# Reading a nanobody's interface with a GPP34 family phosphoprotein

The target, a GPP34 family phosphoprotein from unclassified Opitutales (possibly a single domain of it): MLTFAEEITLLALDDKTGTLMHLPERSLDFALAGALMLELAFKGRIDTDEAFVEVLNRKPTGDVMLDQAMSLIPNTPNLTIQSALARIAKKGDHWERKTLDSLVSKGVLTKKEDKFLWVMRERTYPILDNEKVREVHERIRSDVMDSDLTPPPRDVALIALMNACELSSAVFTPDELEKYRDRIEKISKMDFIAQAVAHSISEIQNAILEVIAFSGI

The starting binder, a 125-residue nanobody: EVQLVESGGGLVQPGGSLRLSCAASGFTVDEYLVAWFRQAPGKEREGVSGINLSDDSTYYADSVKGRFTISSDNAKNTVYLQMNSLRPEDTAVYYCARRNRGVSSGSSIDELFYWGKGTLVTVSS

A model of the two together, with the target as the first chain:
Amino acid sequence: MLTFAEEITLLALDDKTGTLMHLPERSLDFALAGALMLELAFKGRIDTDEAFVEVLNRKPTGDVMLDQAMSLIPNTPNLTIQSALARIAKKGDHWERKTLDSLVSKGVLTKKEDKFLWVMRERTYPILDNEKVREVHERIRSDVMDSDLTPPPRDVALIALMNACELSSAVFTPDELEKYRDRIEKISKMDFIAQAVAHSISEIQNAILEVIAFSGI
Amino acid sequence: EVQLVESGGGLVQPGGSLRLSCAASGFTVDEYLVAWFRQAPGKEREGVSGINLSDDSTYYADSVKGRFTISSDNAKNTVYLQMNSLRPEDTAVYYCARRNRGVSSGSSIDELFYWGKGTLVTVSS
Repeated sequence: MLTFAEEITLLALDDKTGTLMHLPERSLDFALAGALMLELAFKGRIDTDEAFVEVLNRKPTGDVMLDQAMSLIPNTPNLTIQSALARIAKKGDHWERKTLDSLVSKGVLTKKEDKFLWVMRERTYPILDNEKVREVHERIRSDVMDSDLTPPPRDVALIALMNACELSSAVFTPDELEKYRDRIEKISKMDFIAQAVAHSISEIQNAILEVIAFSGI
Repeated sequence: EVQLVESGGGLVQPGGSLRLSCAASGFTVDEYLVAWFRQAPGKEREGVSGINLSDDSTYYADSVKGRFTISSDNAKNTVYLQMNSLRPEDTAVYYCARRNRGVSSGSSIDELFYWGKGTLVTVSS
């Protein structure tokens, strides 16, 4: 239904202003890059192994954003996940715009242009479907606070992205974060029986954390 | 550190041409929106043109379309504004600016952009 890029974008959206939240520089760019790589991993297009990534299958996915992201991952021996993330994240404004436009087309958001500059218009995206946005928040909260069970693999991936990109404060209060920090970390690193994608979630999360830490220099 | 250094301003006759340069350091120009603004005496700063290699877009104010061309040289980490058919009303201080990432679009223009020091362009006989 919603992609990882769409769901992480909804977590980053300020529902009062219809604009994306203030986040550390480039963190949303890497969140979107990680979301695209995770979607490709879930579709069997990429695989990760010991911090390296390769494209296993270049057959089009039928999703324009995924196919564009896949084309940015070269066939280079020993390509690091960080290098793939950086290449994809260079187009961060493109991914952000396409993801928000997709949410508009799905009836989750509307698009409203504000005059900002004569030549460059800034946009806001008011929420149209409050239930869809609330569902994403409530699902993550339930996975973390209301259960000790392993969440579905897609929720694990989303929680890993949220944690790596400092979006947990959009979902949890400071007191909740203090109480559930270990649970969030545990979920982010869960290994799913018989699913290769579980390994990729952990490795992509670690690569995002390292890139964000390095970029903060 | 982030730095934007404008150059290429000067005095030119109406109908003439100038090329402004914005040499960037502390970031790569192909990851950000980089824009030119101008401010004439007694006027508010206004957007002139922008290039965003992060989403493959370019922008021009209506008053400069067809006369000005924005471009980049990523190997030199530099953005250019080619200004042709200059008019006296193009006289202004021209500023290069980089759109800060992670800053909400509802913020003030001074928070949205990192600003260069500017270069003066004077168009007169």

The site on the target spans a loop from Thr19 to Arg26, helical residues including Asp29 and Lys90 to Arg97, and a strand-and-loop stretch from Phe116 to Glu122. Both chains are numbered sequentially, without an antibody numbering scheme. Every structure and binding verdict here comes from computation rather than experiment.

Each round makes substitutions in the binder and is compared with the working design, the best so far.

## CDR1 and CDR2

Problem 1. In CDR1, Ala35 only grazes the target's Met120. What does alanine 35 to phenylalanine do?

Solution. The modelled interaction gets much weaker, and no reliable bound arrangement emerges. The ring probably needs more room than this position offers.

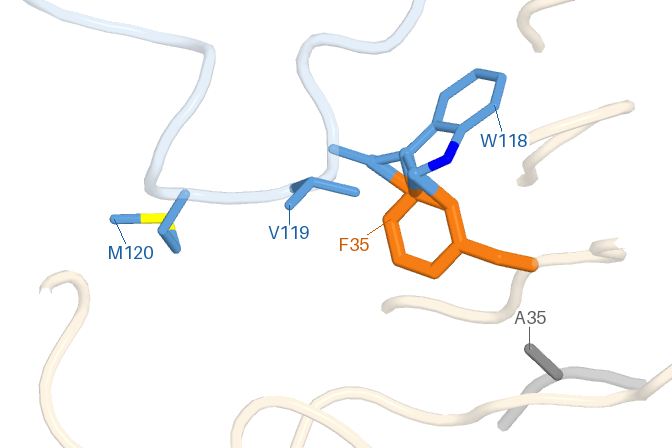
Alanine 35 to phenylalanine near target Trp118, Val119 and Met120, with the old side chain gray, the new one orange and target residues blue. These views use one predicted model apiece and draw its polar contacts as dashes; a bond that most other predictions lack is treated as absent in the text.

Problem 2. Tyr59 in CDR2 rests against the target's Val119 and Met120. How does tyrosine 59 to proline fare?

Solution. It is a predicted loss. Proline makes no lasting contact, and the binder's Leu53 and Ser54 lose hydrogen bonds to target residues 90 to 92. Besides removing a packing surface, proline may distort CDR2.

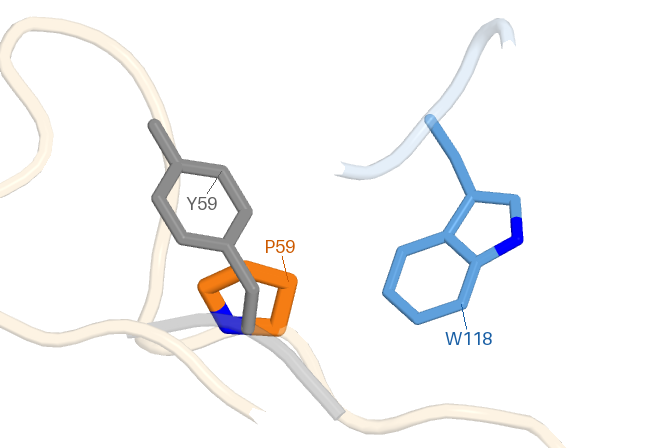
Tyrosine 59 to proline near target Trp118, with the old binder laid onto the new pose.

Problem 3. The binder's Tyr32 hydrogen-bonds to target Glu25, and its Leu53 has a backbone hydrogen bond to target Lys91. What follows from tyrosine 32 to aspartate plus leucine 53 to isoleucine?

Solution. The variant is a far poorer predicted binder and cannot be placed with confidence. Aspartate could repel Glu25, but neither substitution is tested alone.

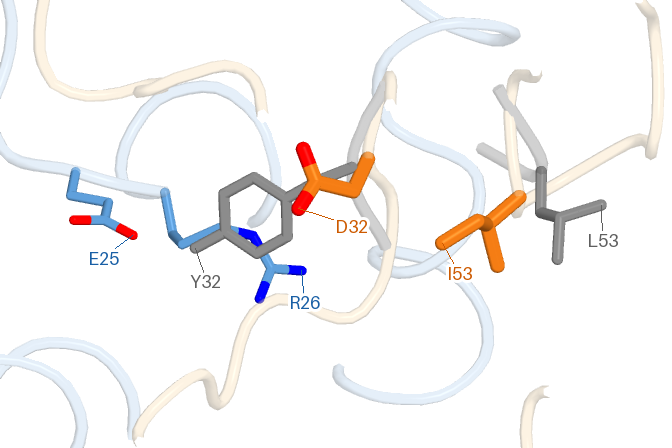
Tyrosine 32 to aspartate and leucine 53 to isoleucine, laid onto the earlier pose near target Glu25 and Arg26.

Problem 4. Asp30 in CDR1 forms a salt bridge with the target's Lys90. What is the effect of aspartate 30 to serine?

Solution. This is expected to hurt badly, and the docking becomes uncertain. Neutral serine cannot offset the lysine's charge, suggesting that the pairing helps position CDR1.

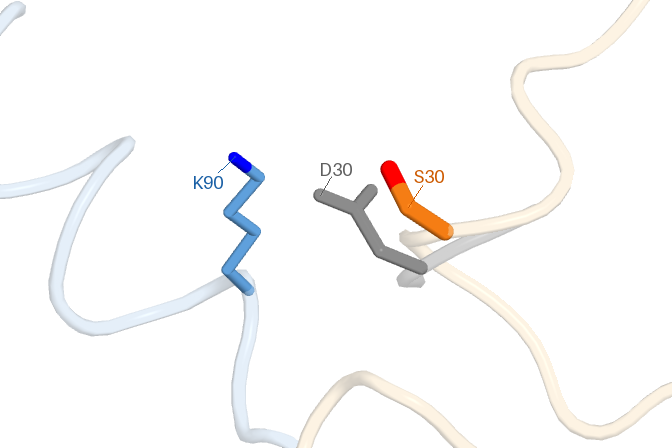
Aspartate 30 to serine beside target Lys90.

Problem 5. The binder's Ser54 hydrogen-bonds to the target backbone at Lys90, Gly92, Asp93 and His94, and packs against Asp93. What about serine 54 to arginine, together with aspartate 30 to glycine at the Lys90 salt bridge?

Solution. The modelled interaction gets weaker. Gly30 has no stable contact. Arg54 keeps the His94 backbone bond and pairs with target Asp29 and Asp93, but gives up serine's other hydrogen bonds and approaches the positive Arg26. The new salt bridges apparently fail to cover the combined losses.

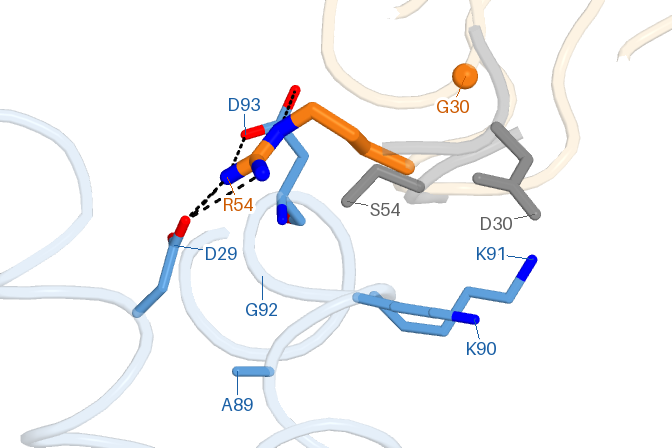
Serine 54 to arginine and aspartate 30 to glycine, with target Asp29 and Ala89 to Asp93.

Problem 6. With the binder's Ser54 bonded to that same stretch of target backbone, how does serine 54 to glutamine perform alone?

Solution. The predicted loss is large, leaving no trustworthy model of the complex. Glutamine can also donate hydrogen bonds, but is probably too long to make them where serine does.

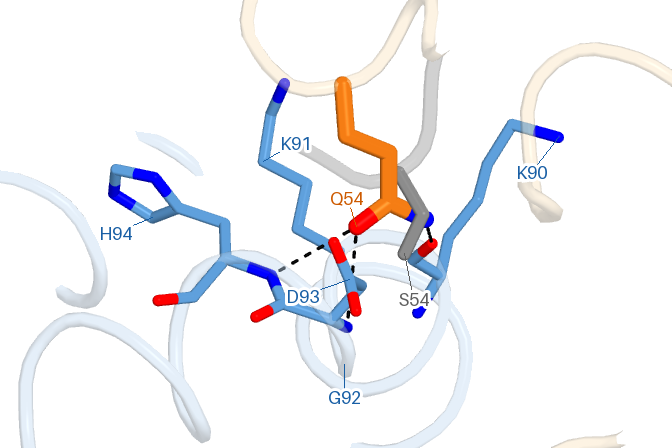
Serine 54 to glutamine beside target Lys90 to His94.

## CDR2 and the middle of CDR3

Problem 7. Thr58 in CDR2 has no persistent target contact, while Ser104 in CDR3 hydrogen-bonds to target Thr19 and, through a backbone bond, to His22. What comes of threonine 58 to isoleucine with serine 104 to proline?

Solution. The pair gives a better predicted binder and becomes the working design. Ile58 still makes no steady contact. Pro104 trades the hydrogen bonds for packing against His22, and the binder's Gly102 loses its backbone bond to target Leu23. Proline may stiffen CDR3 usefully, though the credit cannot be divided between the substitutions.

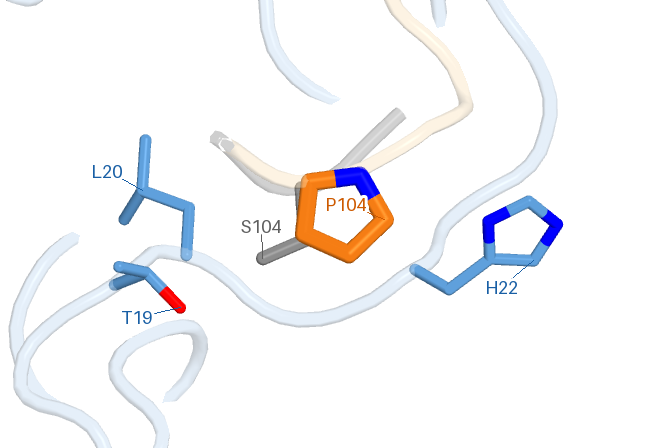
Serine 104 to proline near target Thr19, Leu20 and His22.

Problem 8. The binder's Ser54 still bonds to the backbone around target Asp93. How does serine 54 to lysine compare?

Solution. The modelled interaction weakens sharply, with no dependable placement. As with arginine and glutamine, a long side chain seems a poor substitute for a compact hydroxyl, even with acidic target residues nearby.

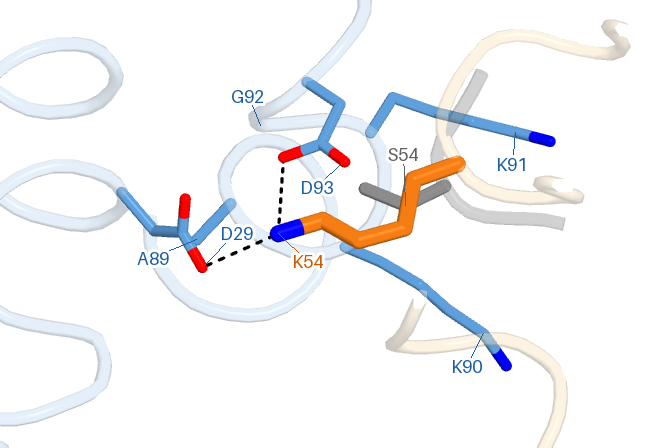
Serine 54 to lysine with target Asp29 and Ala89 to Asp93.

Problem 9. The binder's Leu53 meets target Lys91 through a backbone hydrogen bond. What does leucine 53 to glutamine bring?

Solution. It brings a predicted gain and is carried forward. Gln53 keeps the same bond and adds nothing, so the contacts do not explain the result. A polar side chain may simply suit these charged surroundings.

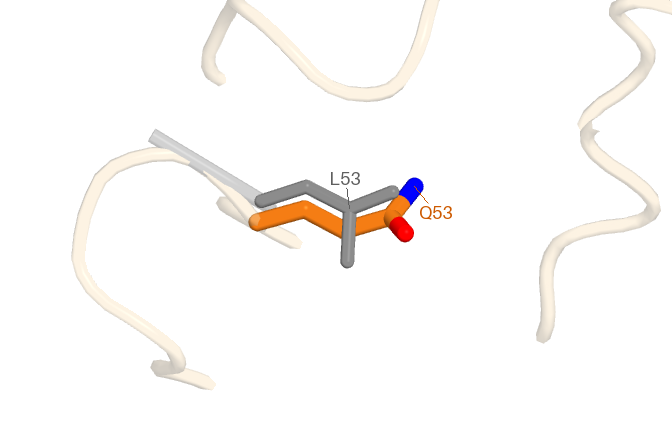
Leucine 53 to glutamine, with no target residue near enough to draw.

Problem 10. The binder's Gln53 bonds to target Lys91, and its Pro104 lies against target His22. What happens with glutamine 53 to valine and proline 104 to tyrosine?

Solution. Together they are expected to hurt. Tyr104 packs against Leu20 and His22, but Val53 only brushes Lys91. The binder also loses the Ser54 backbone bond to target His94 and the Asp56 salt bridge to Lys91. A loosened CDR2 may outweigh the added packing, though either substitution could be responsible.

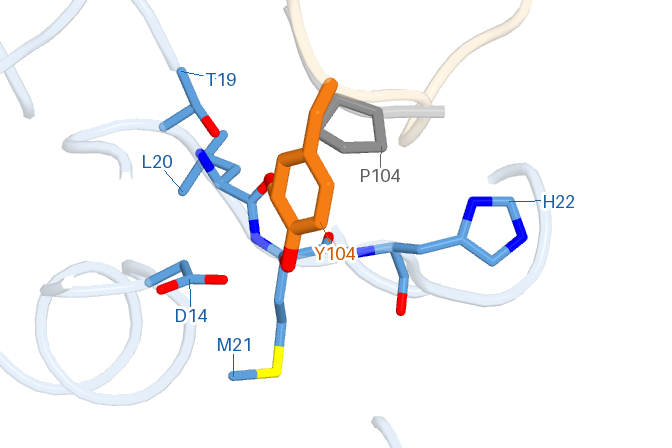
Proline 104 to tyrosine near target Asp14 and Thr19 to His22.

Problem 11. Asp56 in CDR2 pairs with the target's Lys91. What is the outcome of aspartate 56 to phenylalanine?

Solution. The result is a poorer predicted binder. The ring lies against Lys91 and His94, and the binder's Arg99 picks up a salt bridge to target Glu122. Matching the lysine's charge appears more valuable than covering it with a hydrophobic group.

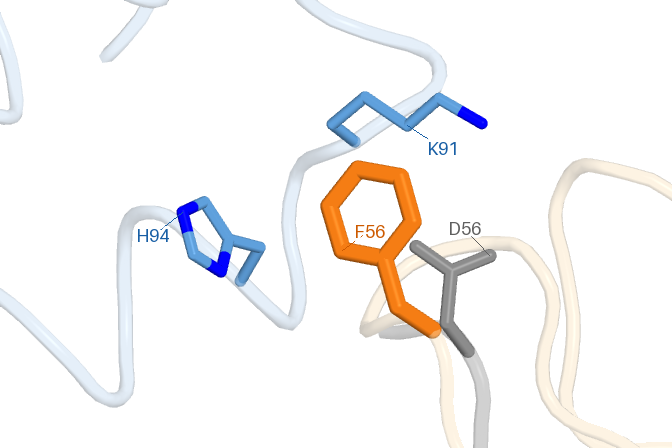
Aspartate 56 to phenylalanine beside target Lys91 and His94.

Problem 12. The binder's Pro104 packs against target His22. How does proline 104 to valine fare by itself?

Solution. The modelled interaction gets weaker. Valine loses His22 and scarcely reaches Leu20, although the binder's Arg101 gains a salt bridge to target Glu96. Proline's ring shape or backbone restraint probably matters more than hydrophobicity alone.

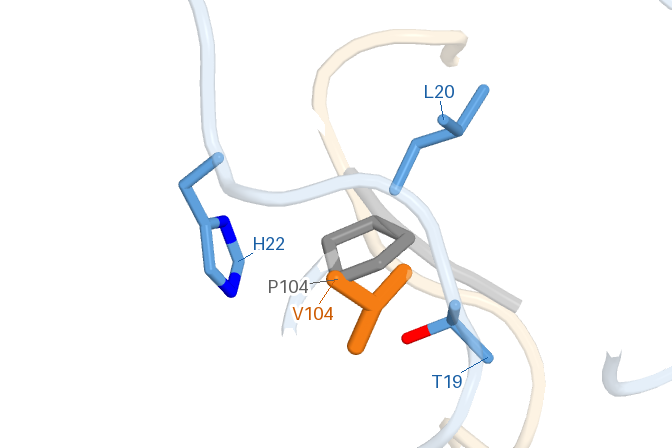
Proline 104 to valine near target Thr19, Leu20 and His22.

## CDR3 from Arg98 to Gly102

Problem 13. The binder's Asn100 makes only glancing contact with target Glu25. What does asparagine 100 to histidine do?

Solution. The modelled interaction gets stronger, and His100 joins the working design. It too only skims Glu25, but new packing appears between binder Arg101 and target Arg26, and between binder Tyr59 and target Phe116. The benefit may be indirect, and it comes despite binder Asp55 lying near the similarly charged target Asp93.

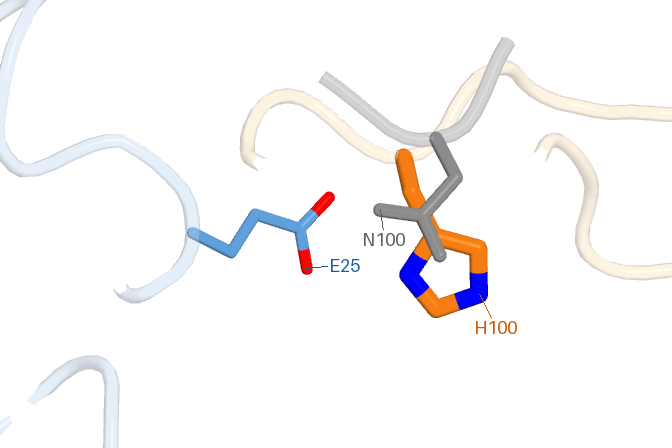
Asparagine 100 to histidine near target Glu25.

Problem 14. The binder's Arg101 forms salt bridges with target Asp29, Asp93 and Glu96, makes backbone hydrogen bonds with Glu25 and Arg26, and packs against Arg26 and Asp93. What follows from arginine 101 to tyrosine?

Solution. A large predicted loss follows. Tyrosine hydrogen-bonds to and packs against Asp93 alone, and the binder's Gly102 loses its backbone bond to target Leu23, which the working design has regained. This acidic cluster very likely needs a positive partner.

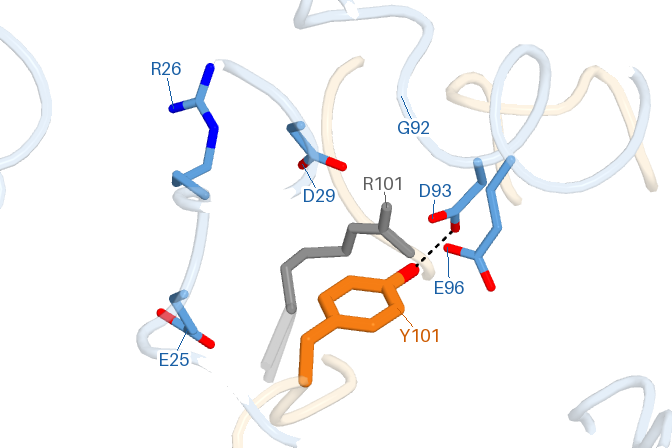
Arginine 101 to tyrosine among target Glu25, Arg26, Asp29, Gly92, Asp93 and Glu96.

Problem 15. In the working design, Arg99 leans on the target's Met120. How does arginine 99 to asparagine perform?

Solution. It is expected to hurt. Asparagine holds no steady contact, the binder's Arg101 loses contacts with target Glu25 and Arg26, and its Asp55 loses a salt bridge to target Arg97. Arginine's long hydrocarbon stem probably supplies packing that asparagine cannot.

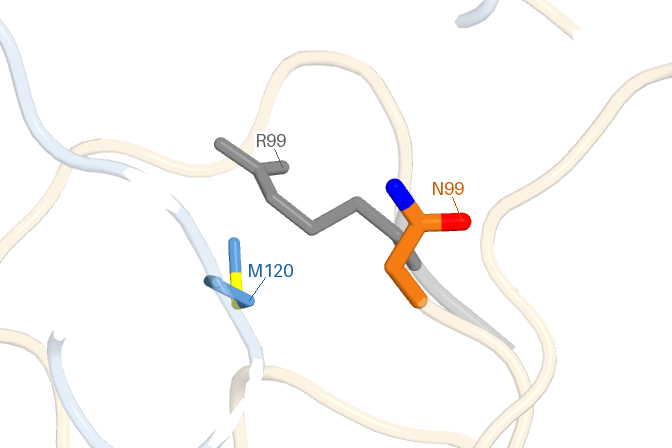
Arginine 99 to asparagine near target Met120.

Problem 16. The binder's Arg98 forms a salt bridge with target Glu25. What about arginine 98 to leucine?

Solution. This makes a much poorer predicted binder. Leucine has no lasting contact, and the binder's Arg101 loses its salt bridge to target Glu96 and its packing against Asp93. Binder Tyr32 gains a hydrogen bond to Glu25, which seemingly cannot replace the charge pair.

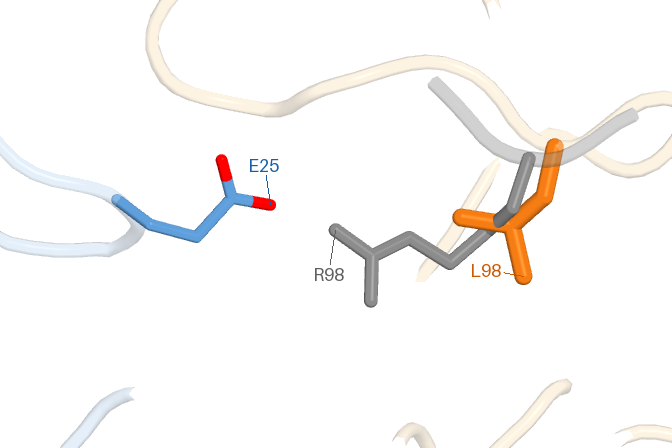
Arginine 98 to leucine near target Glu25.

Problem 17. The binder's Gly102 bonds backbone to backbone with target Leu23. What is the effect of glycine 102 to glutamine?

Solution. The modelled interaction gets weaker. Glutamine loses that bond and only brushes target Met21, His22, Leu23 and Leu28, while the binder's Arg101 loses contacts with Glu25 and Arg26. Glycine's small size and flexibility probably let the backbones approach closely.

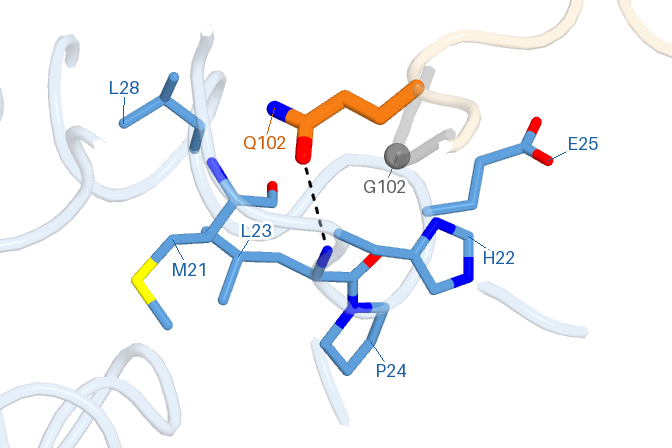
Glycine 102 to glutamine near target Met21 to Glu25 and Leu28.

## The whole interface

The best design comes from round 13 and carries leucine 53 to glutamine, threonine 58 to isoleucine, asparagine 100 to histidine and serine 104 to proline. Its modelled interface is confident, and it is a far better predicted binder than the start.

Its sequence: EVQLVESGGGLVQPGGSLRLSCAASGFTVDEYLVAWFRQAPGKEREGVSGINQSDDSIYYADSVKGRFTISSDNAKNTVYLQMNSLRPEDTAVYYCARRHRGVPSGSSIDELFYWGKGTLVTVSS

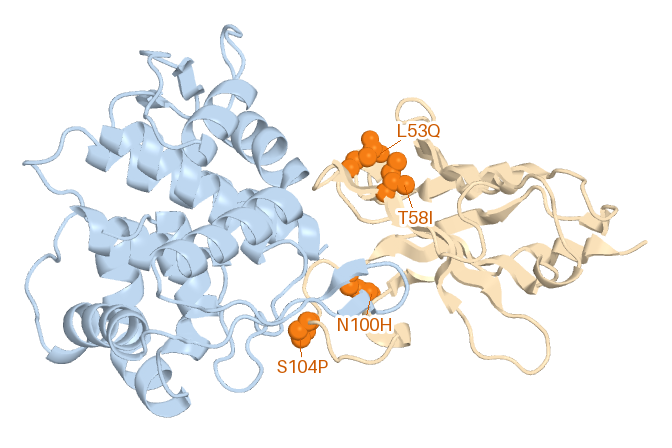
The final complex, with the target pale blue, the binder pale orange and side chains that differ from the start as orange spheres.

The predictions favor matched charges: binder Arg101 in the target's acidic cluster of Asp29, Asp93 and Glu96, Arg98 against target Glu25, and binder aspartates at 30 and 56 facing target Lys90 and Lys91. They favor small residues at binder positions 35, 54 and 102, with Ser54 and Gly102 bonding to the target's backbone.

For packing, the models prefer binder Tyr59 against target Phe116 and Val119, Arg99 against Met120, and Pro104 against His22. Binder Phe37, Ile109, Leu112 and Phe113 also cover the hydrophobic Trp118 to Met120 stretch, but are untested. Gln53 and His100 are favored without adding direct contacts of their own, while Ile58 has no isolated evidence.

The predictions argue against neutralizing the paired charges, enlarging the small residues, shortening Arg99 or putting proline at 59, even when the replacement makes new contacts.